The starting design is a 64-residue minibinder against shikimate kinase from Gammaproteobacteria. It sits on the enzyme with two helices and the loop that joins them. Every statement about binding here rests on predicted structures, and neither the structures nor the outcomes were measured.

Target sequence: MAKKHNNIFLIGPMGSGKTTIGKKLANKVSKKFYDSDDEIKKNTGADIPLIFEIEGDSGFRVREKKVISELVLLDNIVLSTGGGTILDNENRSMLVENGFIIYLKSSAERIYKRTSGDKSRPLLQVSDRLGRIKEILAERESIYKSLADEIIEIDTIGINEIIKKILEIIDTYENN

Starting design: GEAFRARLRAERREVAIQFRALLQRVQAEIGGLEPFIIADMSPADQALLQRLVSQIRAYDRALA

Computed backbone of the complex, before any changes:
């Protein structure tokens, strides 16, 4: 039996604005905001790059899975997920089962601009940053699309219009 | 100079080794398959973790 959820999960690559949009959305709809990377930082006392350095990609993913498994069971939240969260089958299942998923779709070029100078994203610490972003999108795009209940293309619209579109989507979902 | 930066990298590496050893020890003491969280650590270990993280950050700023 399908159960109507009041959780909103934001998925998408780094630099897609999930945290900024998520915070504004949560405030507008009176939900509590969570960012899975922030929870990992709180749990460890360390920044994401240091966790990757010390525990490796696999250690980070173990922490990410634990955090996701806990957060999705909360009630009435907006959750900003890490860009790689959807790579794990169990994470995908937990998101689908526990909330309404919105993919914030952004072009490689927009992500490149928005992540300029951002040292907190270990996967982007390379010489060809735009090329790496394109590779990440190519790897993940079909997964984002298959998980999403709704897709919002954010390249050409401002944050207020994005929020308005999300509010209309949520109103339709929650009232039907 | 290069000699100075090489010393800082070596010192940072030593701190990173201590941090990894701390995490491994704490994980072994807690047991189970789930990763520890800072709230599960003793106050002494929390203070050590904070010191090691602060040292890493200081080296990273100096090497930037």
């Amino acid at each position: 039996m399908a159960k109507k959820h009041n959780n909103i999960f934001l998925i998408g690559p780094m630099g897609s604005g999930k945290t900024t949009i998520g915070k504004k959305l949560a405030n507008k709809v009176s939900k509590k905001f969570y960012d899975s990377d922030d929870e990992i930082k709180k749990n460890t006392g360390a920044d994401i790059p240091l966790i990757f350095e010390i525990e490796g990609d696999s250690g980070f993913r173990v922490r990410e899975k634990k955090v996701i498994s806990e957060l999705v069971l909360l009630d009435n939240i907006v959750l900003s997920t890490g860009g790689g969260t959807i790579l794990d089958n169990e994470n995908r299942s937990m998101l689908v089962e526990n909330g309404f998923i919105i993919y914030l779709k952004s072009s490689a070029e927009r992500i490149y601009k928005r992540t300029s100078g951002d040292k907190s994203r270990p996967l982007l610490q390379v010489s060809d940053r735009l090329g790496r972003i394109k590779e990440i999108l190519a790897e993940r795009e079909s997964i984002y699309k298959s998980l999403a209940d709704e897709i919002i293309e954010i390249d050409t619209i401002g944050i207020n219009e994005i929020i308005k579109k999300i509010l209309e989507i949520i109103d339709t979902y929650e009232n039907n | 100079g290069e000699a100075f930066r090489a010393r800082l990298r070596a010192e940072r590496r030593e701190v990173a080794i201590q941090f990894r050893a701390l995490l491994q020890r704490v994980q072994a003491e807690i047991g189970g398959l789930e990763p520890f969280i800072i709230a599960d650590m003793s106050p002494a270990d929390q203070a050590l973790l904070q010191r090691l993280v602060s040292q890493i950050r200081a080296y990273d700023r100096a090497l930037a």

In the binder's first helix, Arg12 forms a salt bridge with target Glu53, Phe19 rests on Leu50 and Ile54, Arg20 on Ile54, and Leu23 on Glu55. In the binder's loop, Glu34 pairs with target Lys66, Pro35 lies against Val62, Arg63 and Lys66, and the backbone of Phe36 hydrogen-bonds to Arg63. Binder Ile37 and Ile38 both touch target Asn43, with Ile38 adding a hydrogen bond between the backbones. From the second helix, Leu49 meets target Gly45, Ile56 meets Leu50, and Arg57 forms a salt bridge with Asp47. Each variant makes one substitution in the parent, the best binder design up to that point.

The R12H variant ranks far lower than the starting design. Arginine reaches target Glu53 with a positive charge, whereas with histidine the binder cannot be placed reliably. A shorter, mostly neutral side chain probably cannot maintain the salt bridge.

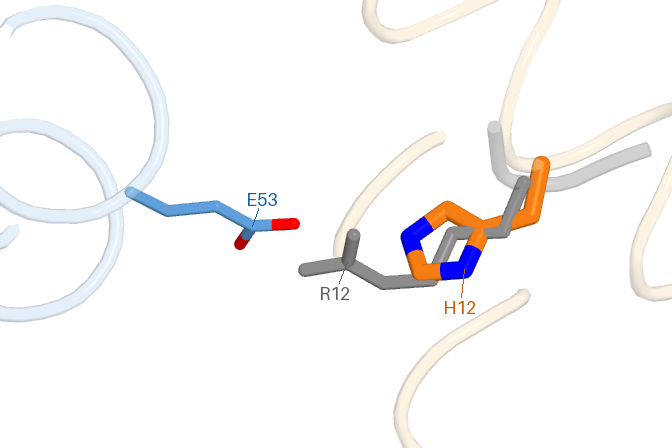
R12H beside target Glu53, with the old side chain in gray, the new one in orange and the target's residues in blue. In every panel, a dashed line is a polar contact in that particular model; only those that persist from model to model count as bonds in the text.

F36P, in the loop, is predicted to bind more tightly and becomes the parent. The backbone hydrogen bond to target Arg63 persists, while binder Ile38 gains contact with target Thr44 and binder Pro35 loses contact with Lys66. Proline restricts the backbone and may hold the loop in a shape that suits this surface.

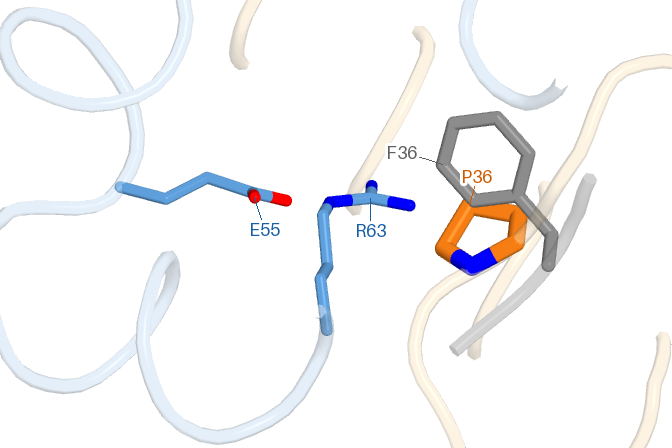
F36P with target Glu55 and Arg63.

The calculation strongly disfavors I56F in the second helix. Phenylalanine keeps the contact with target Leu50 and extends to Glu53, which also picks up contacts from binder Ala16 and Arg20. However, binder Arg12 loses its salt bridge and Leu23 leaves target Glu55, suggesting that the larger ring disturbs the seating of the first helix.

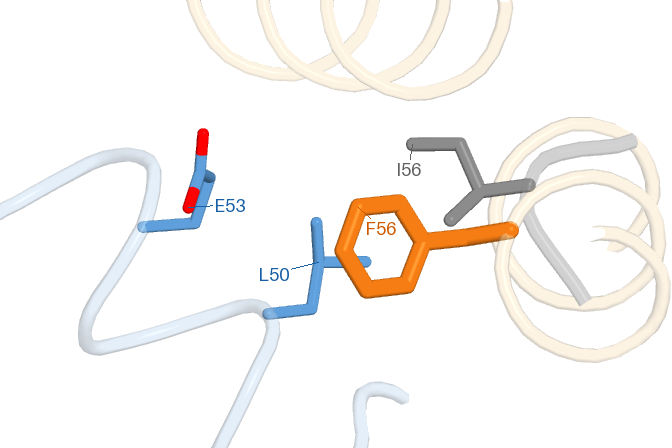
I56F with target Leu50 and Glu53.

With I38V the ranking is essentially unchanged, and the parent is kept. Valine gives up packing against target Asn43 but retains the backbone hydrogen bond to it and the contact with Thr44. That appears to be enough at this loop position.

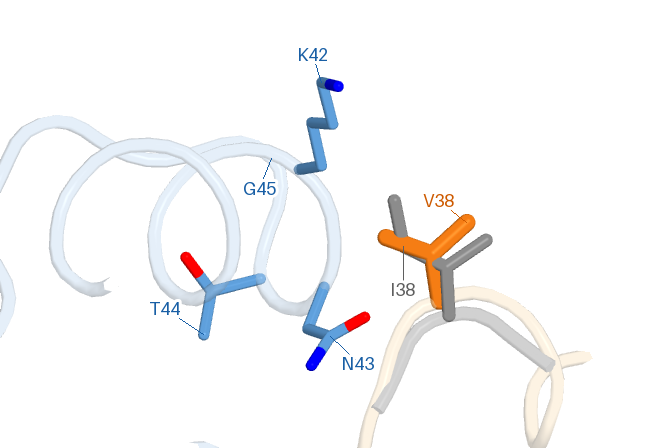
I38V with target Lys42, Asn43, Thr44 and Gly45.

P36D is predicted to bind much more weakly. Where the parent hydrogen-bonds to target Arg63 through the proline backbone, the variant has no dependable docked position. Aspartate might seem a natural partner for arginine, but a more flexible loop or repulsion from target Glu70 could outweigh any attraction.

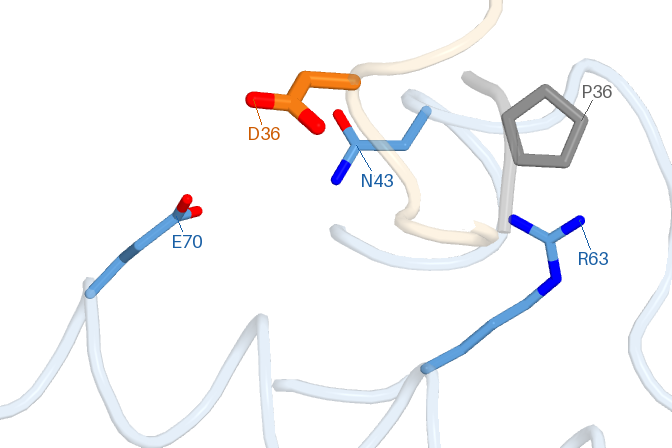
P36D, laid onto the parent's pose, with target Asn43, Arg63 and Glu70.

F4E, near the start of the first helix, ranks higher and is carried forward alongside F36P. Neither residue makes lasting contact with the target, so the interface does not explain the gain. Glutamate is generally well suited to the amino end of a helix and may benefit the binder's own fold.

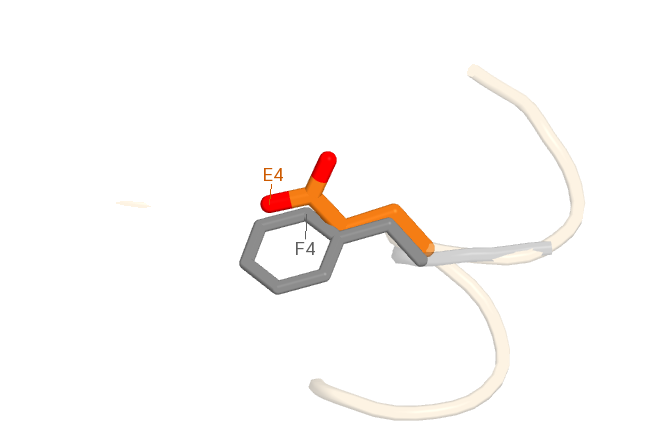
F4E, with no target residue close enough to be drawn.

A16E is disfavored by the calculation. In the parent, this small first-helix residue only grazes target Glu53 and Ile54. Glutamate lies against Ile54 but brings its negative charge close to Glu53, and the repulsion probably costs more than the packing returns.

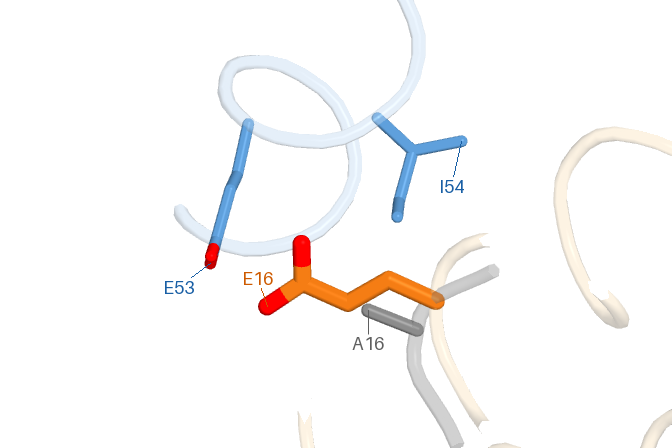
A16E with target Glu53 and Ile54.

At the binder's carboxyl end, A64Q ranks about level with the parent and is not adopted. Neither alanine nor glutamine engages the target consistently, as fits a terminal position outside the interface.

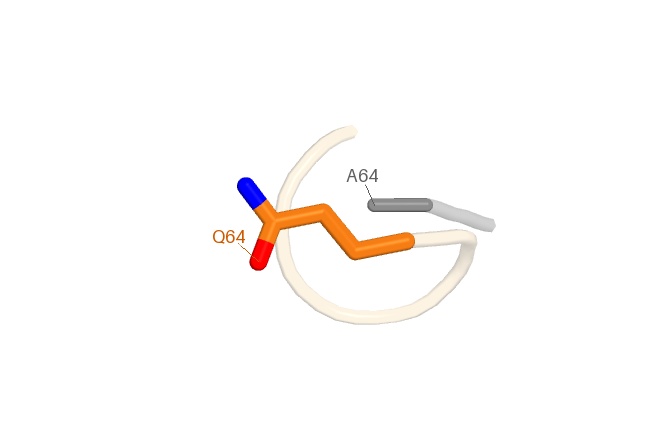
A64Q, with no target residue within drawing range.

The charge reversal E34R leaves predicted binding about the same, so Glu34 stays. The salt bridge and packing with target Lys66 disappear, and arginine finds no regular partner, while binder Ile38 gains contact with target Gly45. Either this ion pair contributes little or the added packing offsets its loss.

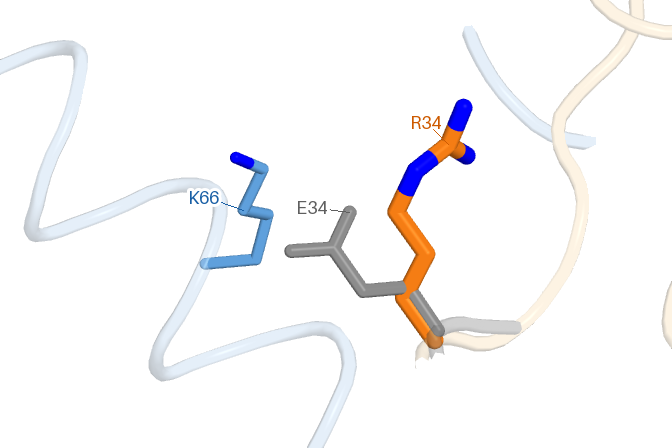
E34R with target Lys66.

The calculation neither favors nor disfavors I38L, and the parent stands. Leucine preserves the backbone hydrogen bond and the contacts with target Asn43 and Thr44, and both it and binder Leu49 now touch target Gly45. Meanwhile, a hydrogen bond that the parent's Arg20 makes to the backbone of target Ile54 is lost. As with valine, a different aliphatic shape seems acceptable here.

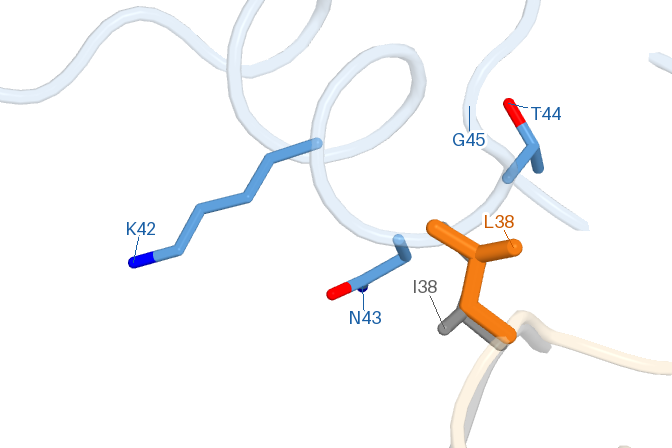
I38L with target Lys42, Asn43, Thr44 and Gly45.

E29D, late in the first helix, makes no appreciable difference to the ranking and is set aside. It shortens a side chain while keeping its charge, and neither form has a persistent contact with the target.

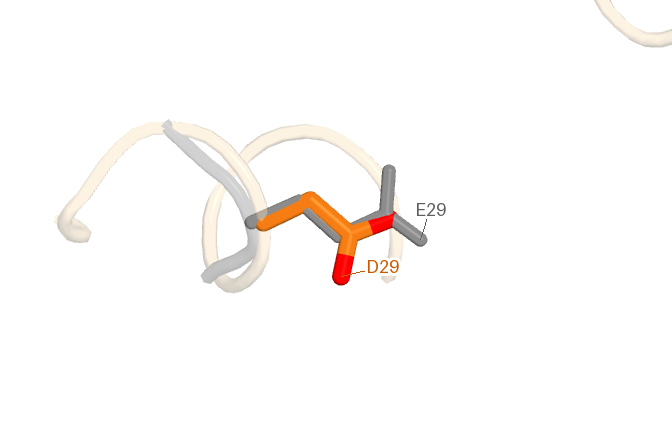
E29D, with no target residue near enough to show.

The I37T variant is predicted to bind about as tightly as the parent, which is retained. Threonine sits against target Asn43 as isoleucine does, although binder Arg20 loses its hydrogen bond to target Ile54. Both side chains branch close to the backbone, and that shape may matter more here than polarity.

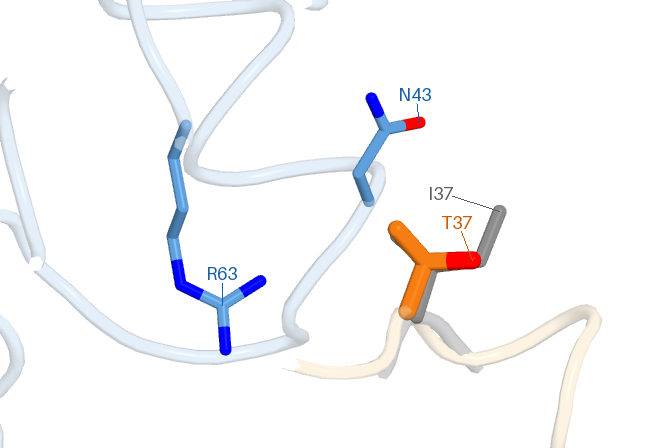
I37T with target Asn43 and Arg63.

One position along, I38N ranks far lower. Asparagine still touches target Asn43, but the hydrogen bond between the backbones and the contact with Thr44 are gone, as is the salt bridge from binder Glu34 to target Lys66. Since valine and leucine both preserve that hydrogen bond, a nonpolar side chain probably helps hold the loop in register.

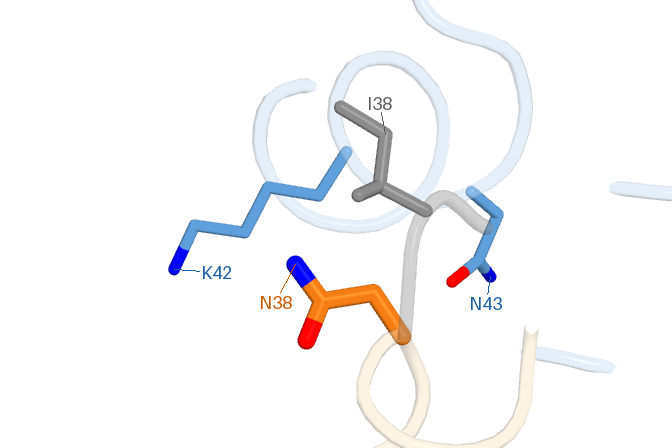
I38N with target Lys42 and Asn43, the parent binder laid onto the variant's pose.

P35W is heavily disfavored by the calculation. Tryptophan covers target Val62 and Arg63, as proline does, and also reaches Glu55 and Gly59, so lost contacts do not account for the result. The loop may depend on proline's rigidity, or the large indole ring may fit poorly against the target helix.

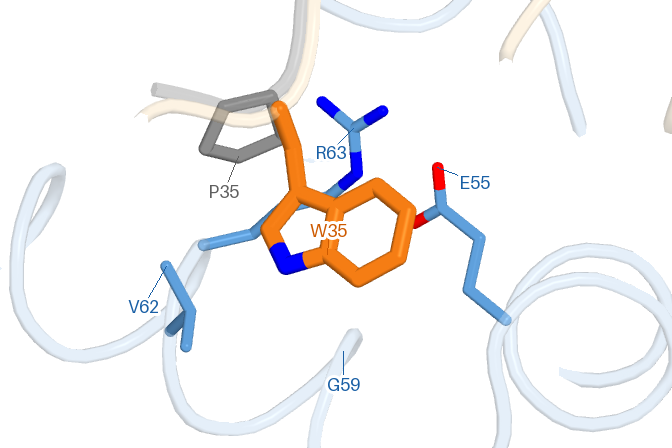
P35W with target Glu55, Gly59, Val62 and Arg63.

In the second helix, L49N is predicted to bind more tightly and joins F4E and F36P in the parent. Leucine only brushes target Thr44 in the preceding design, whereas asparagine hydrogen-bonds to that residue's backbone. Binder Val53 also gains contact with target Gly45 and Leu50. A small amide seems to suit the accessible backbone here and may let the helix settle more closely.

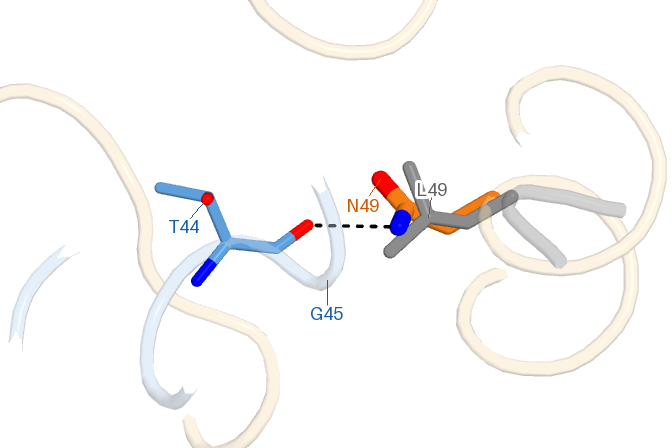
L49N with target Thr44 and Gly45.

F19M ranks far below this new parent. The phenyl ring lies on a nonpolar patch formed by target Ala46, Leu50 and Ile54. With methionine the binder docks differently, and the side chain makes only glancing contact with target Thr44, Ala46, Glu55 and Arg63. A flexible chain apparently cannot anchor the binder as the flat ring does.

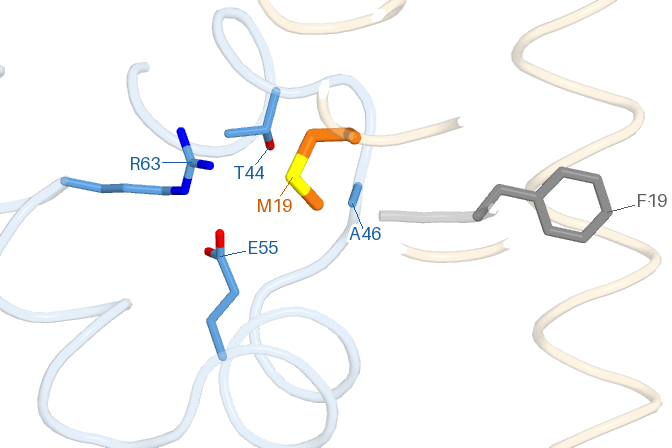
F19M with target Thr44, Ala46, Glu55 and Arg63, the parent binder laid onto the variant's pose.

At the same position, F19Y ranks roughly even with the parent and is not taken up. Tyrosine stays on target Leu50 and Ile54, though not Ala46, while binder Glu34 and Val53 lose packing against target Lys66 and Gly45, respectively. Set beside methionine, this points to the aromatic ring as the important feature.

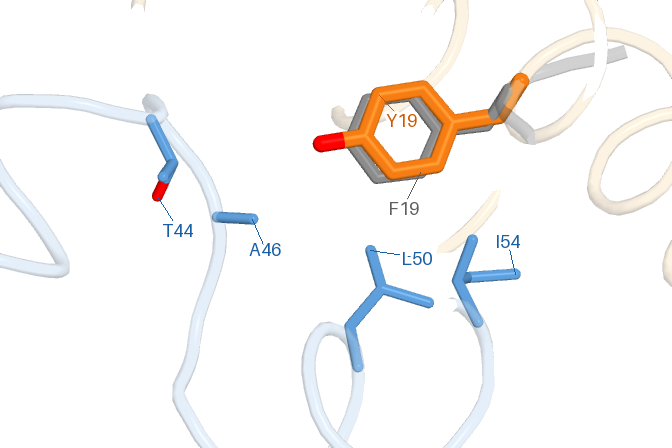
F19Y with target Thr44, Ala46, Leu50 and Ile54.

R20V is predicted to bind more weakly, so arginine is kept. Valine still contacts target Ile54, but its side chain cannot donate arginine's hydrogen bond to that residue's backbone. The same bond disappears in I38L and I37T without a clear penalty, so the lost positive charge near target Glu53, or valine's lower helix propensity, may also contribute.

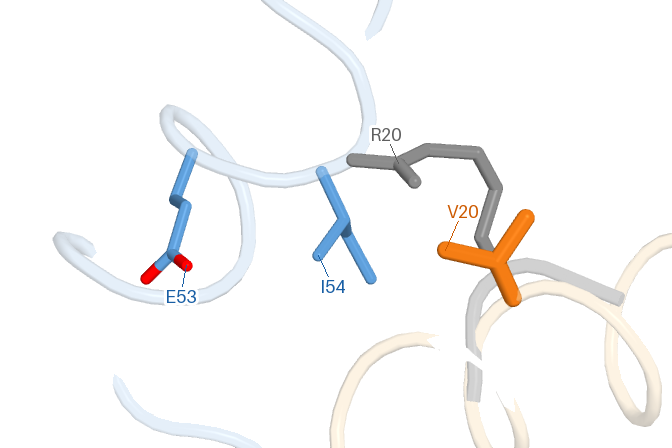
R20V with target Glu53 and Ile54.

The best design overall carries F4E, F36P and L49N, and it ranks far higher than the starting design, with a confidently predicted interface.

Final design: GEAERARLRAERREVAIQFRALLQRVQAEIGGLEPPIIADMSPADQALNQRLVSQIRAYDRALA

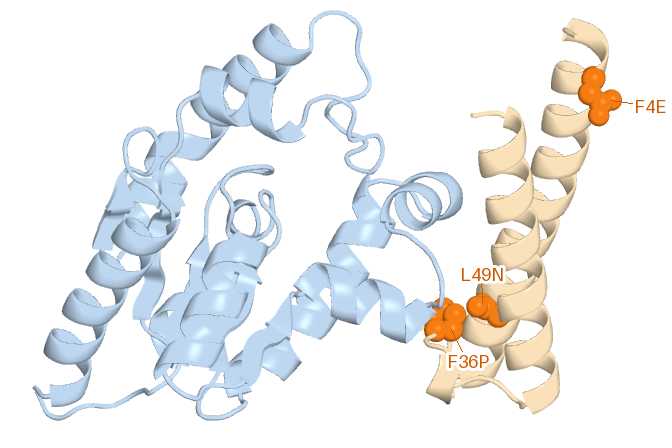
The whole final complex, with the target in pale blue, the binder in pale orange and the side chains changed by F4E, F36P and L49N as orange spheres.

Against this target, the predictions favor a binder that covers the Ala46, Leu50 and Ile54 patch with an aromatic ring at position 19, supported by the compact aliphatic side chains of Val53 and Ile56. Around that patch the best design places arginines: Arg12 pairs with target Glu53, Arg20 reaches the backbone of Ile54, and Arg57, which no variant tests, pairs with Asp47. In the binder's loop, the predictions favor prolines at 35 and 36 beside target Val62 and Arg63, and isoleucine, valine or leucine at 38, with its backbone bonded to target Asn43. Asparagine is preferred to leucine at 49, facing the backbone of target Thr44, and glutamate to phenylalanine at 4, away from the interface.

Binder positions 29, 34, 37 and 64 tolerate the substitutions tried. The changes to avoid, by these predictions, are large aromatic rings at 35 or 56, acidic side chains at 16 or 36, a polar amide at 38, loss of the ring at 19, and shorter, uncharged replacements for Arg12 or Arg20.